# A nanobody on the helical face of a PIN-family toxin

The surface this nanobody covers is built mostly from helices, with short loops alongside, and it mixes hydrophobic side chains with charged and polar ones. It belongs to a putative toxin-antitoxin system toxin component of the PIN family, and the sequence shown may be just one domain of that protein.

Target: MERNGARLRKPRLVLDTNVWISALLNKNGAPFRIVSRYSNGEIEIITSEALLEELREVLSRRRFEQKYRITREDIEAYTAMIRQRAVVVETTGGVFGCEDPDDDVAIETAIKGRADAVVSGDAHLTGDYNLVALLN

Starting nanobody: QVQLVESGGGLVQAGGSLRLSCAASGYTDSINLMGWYRQAPGKERELVAGIFGSDPLTYYADSVKGRFTISRDNAKNTVYLQMNSLKPEDTAVYYCAALDLGRDPARYWGQGTQVTVSS

Backbone model:
Amino acid sequence: MERNGARLRKPRLVLDTNVWISALLNKNGAPFRIVSRYSNGEIEIITSEALLEELREVLSRRRFEQKYRITREDIEAYTAMIRQRAVVVETTGGVFGCEDPDDDVAIETAIKGRADAVVSGDAHLTGDYNLVALLN
Amino acid sequence: QVQLVESGGGLVQAGGSLRLSCAASGYTDSINLMGWYRQAPGKERELVAGIFGSDPLTYYADSVKGRFTISRDNAKNTVYLQMNSLKPEDTAVYYCAALDLGRDPARYWGQGTQVTVSS
Repeated sequence: MERNGARLRKPRLVLDTNVWISALLNKNGAPFRIVSRYSNGEIEIITSEALLEELREVLSRRRFEQKYRITREDIEAYTAMIRQRAVVVETTGGVFGCEDPDDDVAIETAIKGRADAVVSGDAHLTGDYNLVALLN
Repeated sequence: QVQLVESGGGLVQAGGSLRLSCAASGYTDSINLMGWYRQAPGKERELVAGIFGSDPLTYYADSVKGRFTISRDNAKNTVYLQMNSLKPEDTAVYYCAALDLGRDPARYWGQGTQVTVSS
């Protein structure tokens, strides 16, 4: 029987907004499978109020209601599901380091939350999804 | 093309328990977000509990946290609401809802089941 004496711990991940949206919209893609590992306790999610607000803002855009029938109540429920299970950290907006300024919130969240990685990918909401993990 | 059928409502004494069931049938492949809503007389319908995914994330309204539990049996396409420590304020018609986010997105509702909690 193989056993190591090292402590095993869950990966601690930040998921960017597009990963959360893709998981909501497509249960057959990689984002959904990552969220399923979170749901069943295989990984730990780090987030922040700033990231949750970004998710809320993007999902509130008119095309989501028009195309997907997503309501304000659905958006609040989804973000609350995340908040109730995730580690929520404080951010100040003072962390820079990304070529894309929109990524600064996710990077600050990862730093402040001592995450192992930020998961991001091509955010085509209805098309193919290429998931790229940024390991540290 | 999705039907939701609720059951399990009834009259119960305060402090008692009920378990609601919502069986989904039809083309359910794209249903990823389901929930229980309730509507008391003279009030707007409110979301009580929600469930997302097969290994589910869950949501509870503050008024029911710690008393209600939402769960899912994926093999039966059935969602449950276990309601414990019931209060007269929980009296309402309870509705199951599903959000289908597939090719033809739609929101489905069940017929509703009455829950009455006597003091």

Every structure and outcome here is a computational prediction, with no experimental confirmation. Residues are numbered sequentially along each chain, not by an antibody scheme. Each round makes one replacement in the working design, meaning the best binder so far, and compares the two.

## CDR2 and the target's helices

Q: Would you expect phenylalanine in place of the binder's Tyr59 to destabilise the modelled complex?

A: Yes, the complex is likely destabilised, so tyrosine stays. Both rings rest on the target's Ala80 and Met81, which leaves the loss unexplained by contacts. The only chemical difference is the hydroxyl, suggesting that a polar tip is useful here.

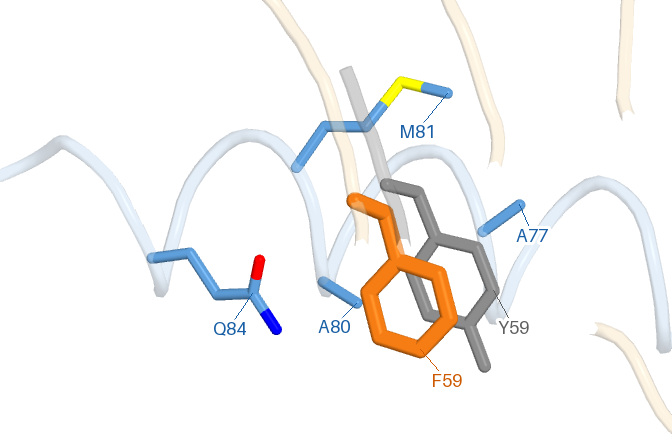
Phenylalanine in place of Tyr59 near the target's Ala77, Ala80, Met81 and Gln84, with the old side chain gray, the new one orange and target residues blue. These views use one predicted model apiece and draw its polar contacts as dashes; a bond that most other predictions lack is treated as absent in the text.

Q: With phenylalanine in place of the binder's Gly53, is predicted binding tightened or loosened?

A: Tightened, by the look of it. Glycine has no side chain and only grazes the target's Phe32, whereas the new ring settles among Ala23, Leu24, Phe32, Val35 and Tyr78. It probably fills a hydrophobic hollow that was underused.

The binder's neighbouring Phe52 gives up the target's Leu24 and Phe32 and picks up Ala77, while the binder's Ser54 gains a hydrogen bond to the target's Ser39. Phe53 joins the working design.

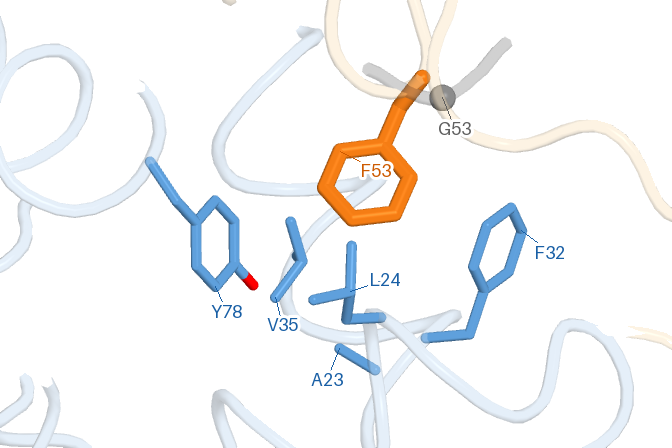
Phenylalanine in place of Gly53, with the target's Ala23, Leu24, Phe32, Val35 and Tyr78.

Q: Is aspartate in place of the binder's Phe52 harmful or helpful to the complex?

A: Very harmful, the prediction says. Phe52 lies against the target's Ala77, Tyr78 and Met81, and with aspartate no reliable binding arrangement emerges. A short, charged side chain presumably cannot cover that greasy surface, and burying it would mean stripping away its water. Phe52 stays.

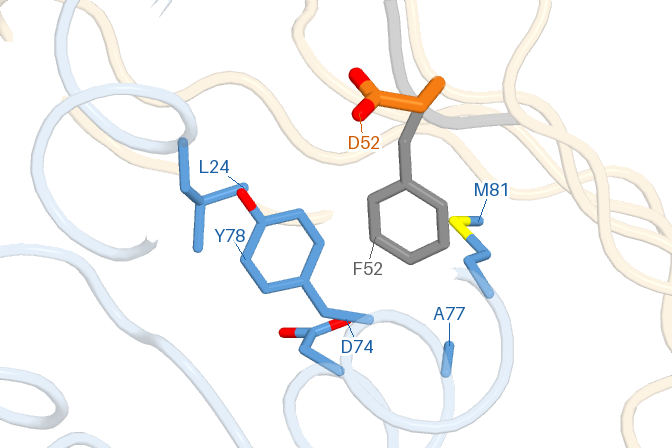
Aspartate in place of Phe52, with the target's Ala77, Tyr78 and Met81.

## Where CDR3 meets the target

Q: True or false: with aspartate in place of its Leu101, the binder is predicted to hold the target less tightly than the working design does.

A: True, far less tightly in the model. Leucine nestles against the target's Leu24, Tyr68 and Ile70, while the variant cannot be placed with confidence. The likely cause is a charge pushed into a nonpolar cluster. Leucine is kept.

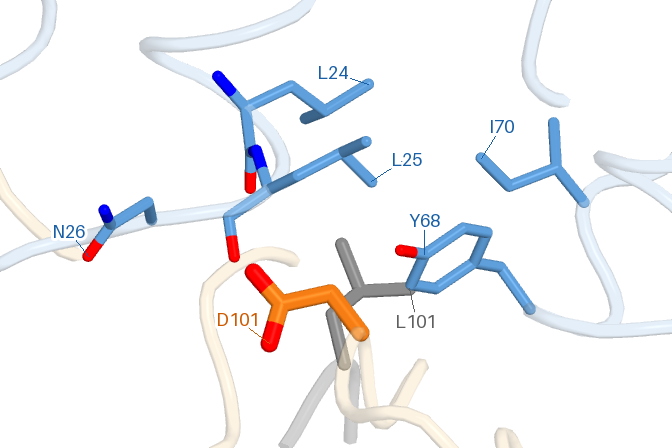
Aspartate in place of Leu101, overlaid on the working design's pose beside the target's Leu24, Tyr68 and Ile70.

Q: Does methionine in place of the binder's Leu99 compromise predicted binding?

A: Yes, it is predicted to compromise it badly. Leucine leans on the target's Arg69, whereas methionine lies against Asp74. Elsewhere, the binder's Asn32 and Ser54 lose hydrogen bonds to the target's Lys27 and Ser39, and the binder's Leu33 leaves Asp74. Methionine is also hydrophobic, so its longer, unbranched shape may be what unsettles the fit. It is dropped.

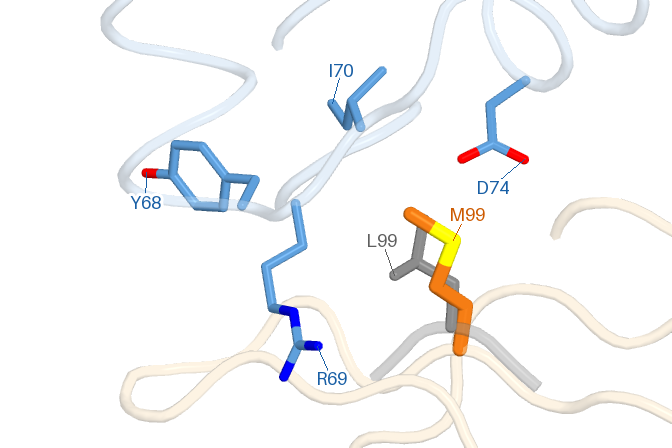
Methionine in place of Leu99, with the target's Arg69 and Asp74.

Q: Would you expect glutamine in place of the binder's Leu99 to destabilise the modelled complex?

A: Yes, the complex is likely destabilised by a wide margin. Leucine's contact with the target's Arg69 gives way to glancing touches on Tyr68, Arg69 and Asp74. An amide could in principle hydrogen bond to these neighbours, but no such bond appears. Leucine remains.

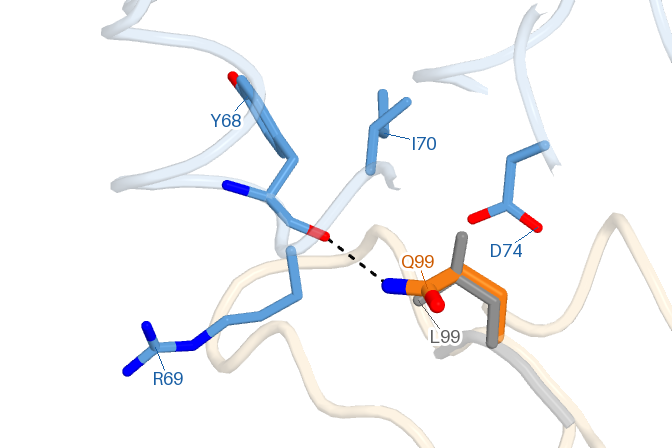
Glutamine in place of Leu99, with the target's Tyr68, Arg69 and Asp74.

## Along the helix that carries the target's Asp74 and Met81

Q: With valine in place of the binder's Tyr59, is predicted binding tightened or loosened?

A: Loosened, by the look of it, so tyrosine stays. In the working design it now covers the target's Ala77 and Ala80, while the smaller valine meets Ala80 and Met81.

The binder's Tyr60 gains a backbone hydrogen bond to the target's Gln84, but the binder's Asn32 and Leu47 lose their hydrogen bonds to the target's Lys27 and Glu73. A large side chain at position 59 may help keep the two proteins aligned.

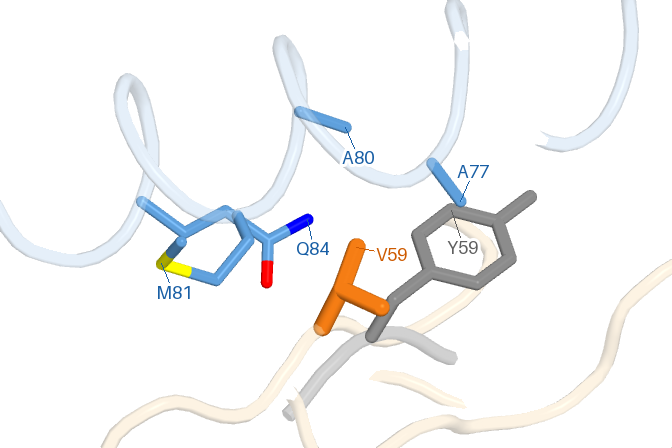
Valine in place of Tyr59, with the target's Ala77, Ala80, Met81 and Gln84.

Q: Is tryptophan in place of the binder's Tyr59 harmful or helpful to the complex?

A: Neither; it is predicted to be roughly neutral. Tryptophan keeps the target's Ala77 but lets go of Ala80, and the binder's Leu101 picks up the target's Leu25. Tyrosine and tryptophan both combine an aromatic ring with a hydrogen-bond donor, which phenylalanine and valine do not. That may be the preference, although no bond from this side chain to the target is seen. The working design keeps Tyr59.

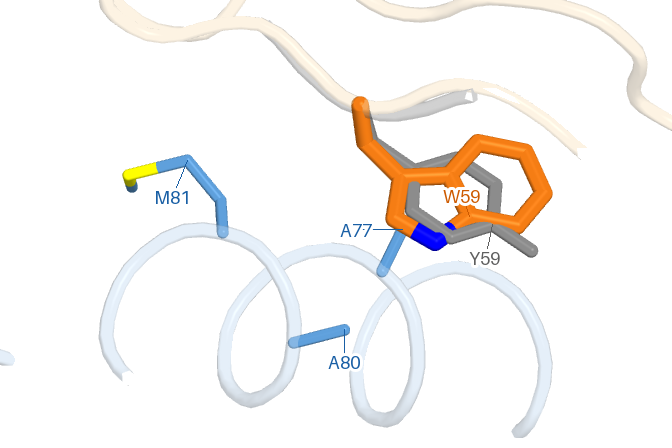
Tryptophan in place of Tyr59, with the target's Ala77, Ala80 and Met81.

Q: True or false: with isoleucine in place of its Leu99, the binder is predicted to hold the target less tightly than the working design does.

A: True, and the predicted loss is large. Isoleucine leaves the target's Arg69 and only brushes Asp74. The binder's Asn32, Leu33 and Pro105 also lose interactions with the target's Lys27, Asp74 and Lys67, respectively.

Isoleucine has the same atoms as leucine but branches closer to the backbone. Taken with methionine and glutamine, this suggests that leucine's exact shape matters, perhaps in supporting CDR3. Leu99 stays.

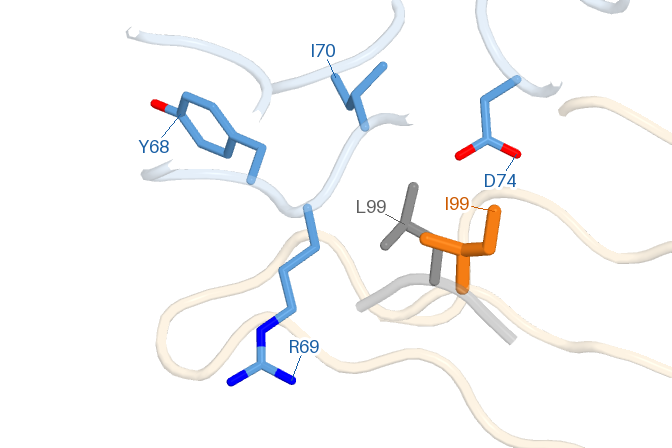
Isoleucine in place of Leu99, with the target's Arg69 and Asp74.

Q: Does asparagine in place of the binder's Phe52 compromise predicted binding?

A: Yes, severely, according to the model. Where phenylalanine covers the target's Ala77, Tyr78 and Met81, asparagine yields no dependable pose. It resembles aspartate without the charge, so the problem they share is probably the loss of a large nonpolar surface. Phe52 is retained.

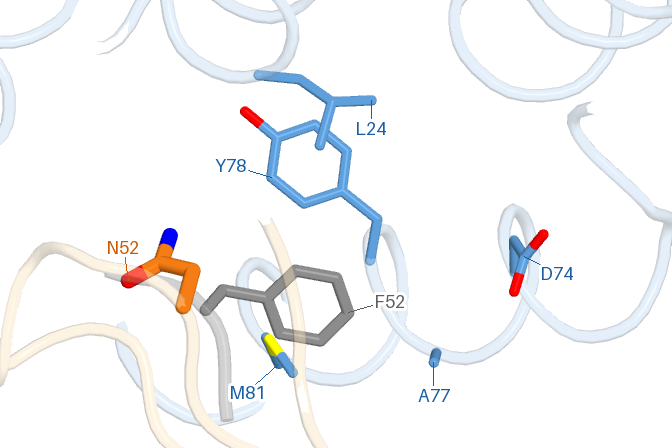
Asparagine in place of Phe52, with the target's Ala77, Tyr78 and Met81.

Q: Would you expect arginine in place of the binder's Phe52 to destabilise the modelled complex?

A: Yes, the complex is likely destabilised, though less than by aspartate or asparagine. Arginine abandons the target's Ala77, Tyr78 and Met81 to lie on Phe32 and Val35 and hydrogen bond to Ser36. The binder's Asp55 also bonds to that serine, but hydrogen bonds to the target's Lys27 and Glu73 disappear.

Arginine's long stem can offer some nonpolar contact while its charged tip finds a polar partner, which may soften the loss. Phenylalanine still stays.

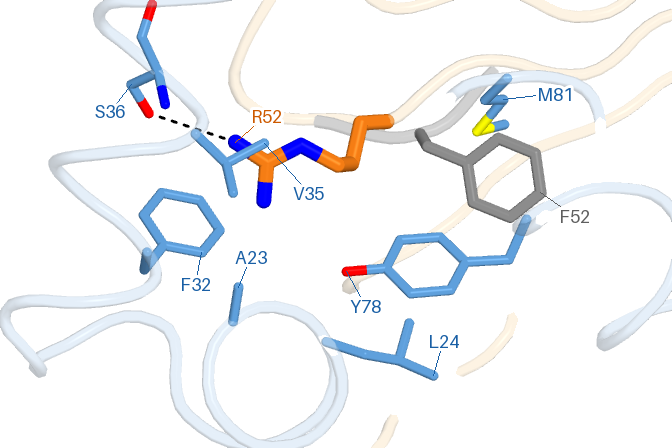
Arginine in place of Phe52, with the target's Phe32, Val35, Ser36, Tyr78 and Met81.

Q: With leucine in place of the binder's Arg107, is predicted binding tightened or loosened?

A: Greatly loosened, by the look of it. Arginine forms a salt bridge with the target's Asp74, and with leucine the model settles on no convincing complex. Leucine has neither the reach nor the charge to pair with that carboxylate, so the bridge appears to be an anchor. Arg107 is kept.

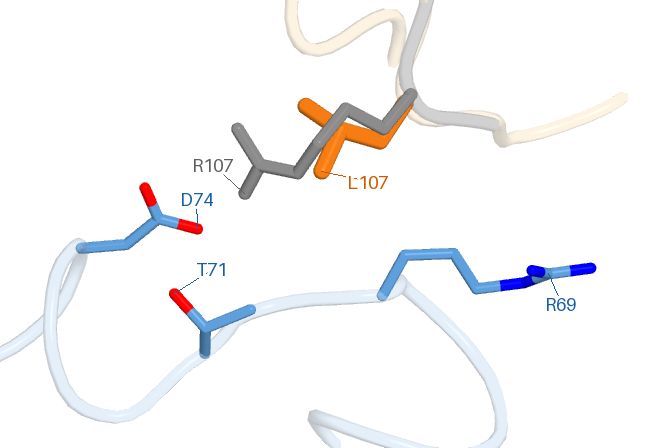
Leucine in place of Arg107, overlaid on the working design's pose near the target's Arg69, Thr71 and Asp74.

## In and around the CDR2 loop

Q: Is methionine in place of the binder's Phe53 harmful or helpful to the complex?

A: Very harmful, in the prediction. The ring fits among the target's Ala23, Leu24, Phe32, Val35 and Tyr78, but the methionine variant has no trustworthy pose. Being hydrophobic seems insufficient here, and a flexible chain may be a poor substitute for a flat, rigid ring. Phe53 remains.

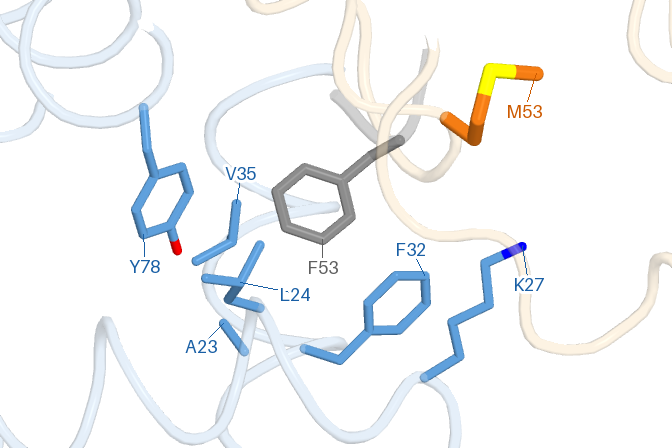
Methionine in place of Phe53, with the target's Ala23, Leu24, Phe32, Val35 and Tyr78.

Q: True or false: with methionine in place of its Gly50, the binder is predicted to hold the target less tightly than the working design does.

A: False; it is predicted to bind more tightly. Glycine makes no consistent contact, and methionine just reaches the target's Asp74 and Ala77. The binder's Leu101 gains the target's Leu25 and loses Ile70, while the binder's Leu99 comes off the target's Arg69.

Such light contacts do not fully explain the gain, though methionine may fill spare room at the interface. Leucine's value at position 99 also seems not to depend on touching the target's Arg69. Met50 joins Phe53 in the working design.

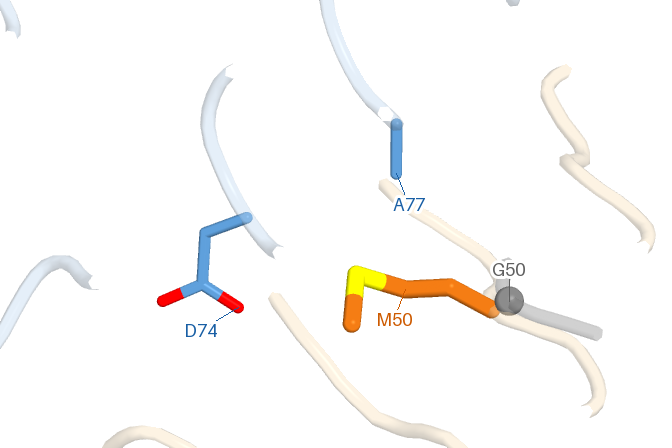
Methionine in place of Gly50, with the target's Asp74 and Ala77.

Q: Does glutamate in place of the binder's Phe53 compromise predicted binding?

A: Yes, it is predicted to compromise it. Glutamate forms a salt bridge with the target's Lys27 and still touches Phe32, but gives up Ala23, Leu24, Val35 and Tyr78. The binder's Met50 and Phe52 shift their contacts too.

The new bridge may be why glutamate keeps a pose where methionine does not, yet it apparently cannot repay the lost ring. Phe53 is retained.

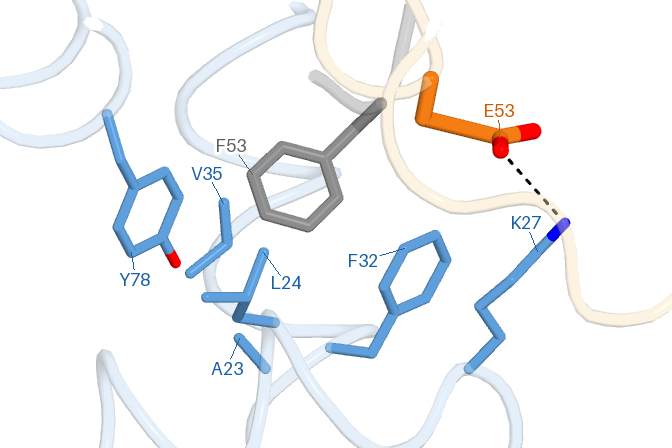
Glutamate in place of Phe53, with the target's Leu24, Lys27, Phe32, Val35 and Tyr78.

Q: Would you expect aspartate in place of the binder's Ser54 to destabilise the modelled complex?

A: No, complex stability likely stays about the same. Serine hydrogen bonds to the target's Ser39, which aspartate only skims, and the binder's Leu47 loses its packing against the target's Glu73. The serine's hydrogen bond therefore looks dispensable. With nothing gained, Ser54 stays.

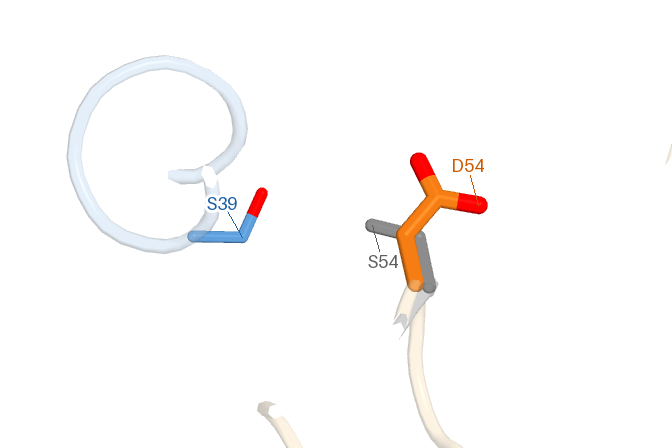
Aspartate in place of Ser54, with the target's Ser39.

## What this surface asks of a binder

The best design carries methionine in place of Gly50 and phenylalanine in place of Gly53. It is predicted to bind far better than the starting nanobody, with a confidently modelled interface.

Final nanobody: QVQLVESGGGLVQAGGSLRLSCAASGYTDSINLMGWYRQAPGKERELVAMIFFSDPLTYYADSVKGRFTISRDNAKNTVYLQMNSLKPEDTAVYYCAALDLGRDPARYWGQGTQVTVSS

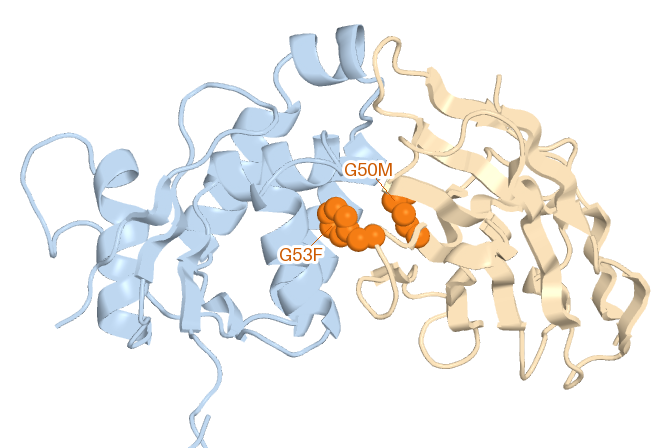
The whole final complex, with the target pale blue, the binder pale orange and the side chains that differ from the start shown as orange spheres.

The predictions favor a hydrophobic core built on two binder rings: Phe53 in the hollow around the target's Leu24, Phe32 and Val35, and Phe52 over the target's Ala77, Tyr78 and Met81. Nearby, they prefer methionine to glycine at binder position 50, and tyrosine or tryptophan at 59. Position 54 accepts serine or aspartate.

In CDR3, they favor Leu101 against the target's Leu24, Leu25 and Tyr68, leucine specifically at 99, and a positive Arg107 paired with the target's Asp74.

They argue against polar or charged side chains at binder positions 52, 53 and 101, even where a new hydrogen bond or salt bridge forms, and against removing the charge at 107. They also warn against treating hydrophobic residues as interchangeable: methionine at 53, methionine or isoleucine at 99, and phenylalanine or valine at 59 all weaken predicted binding.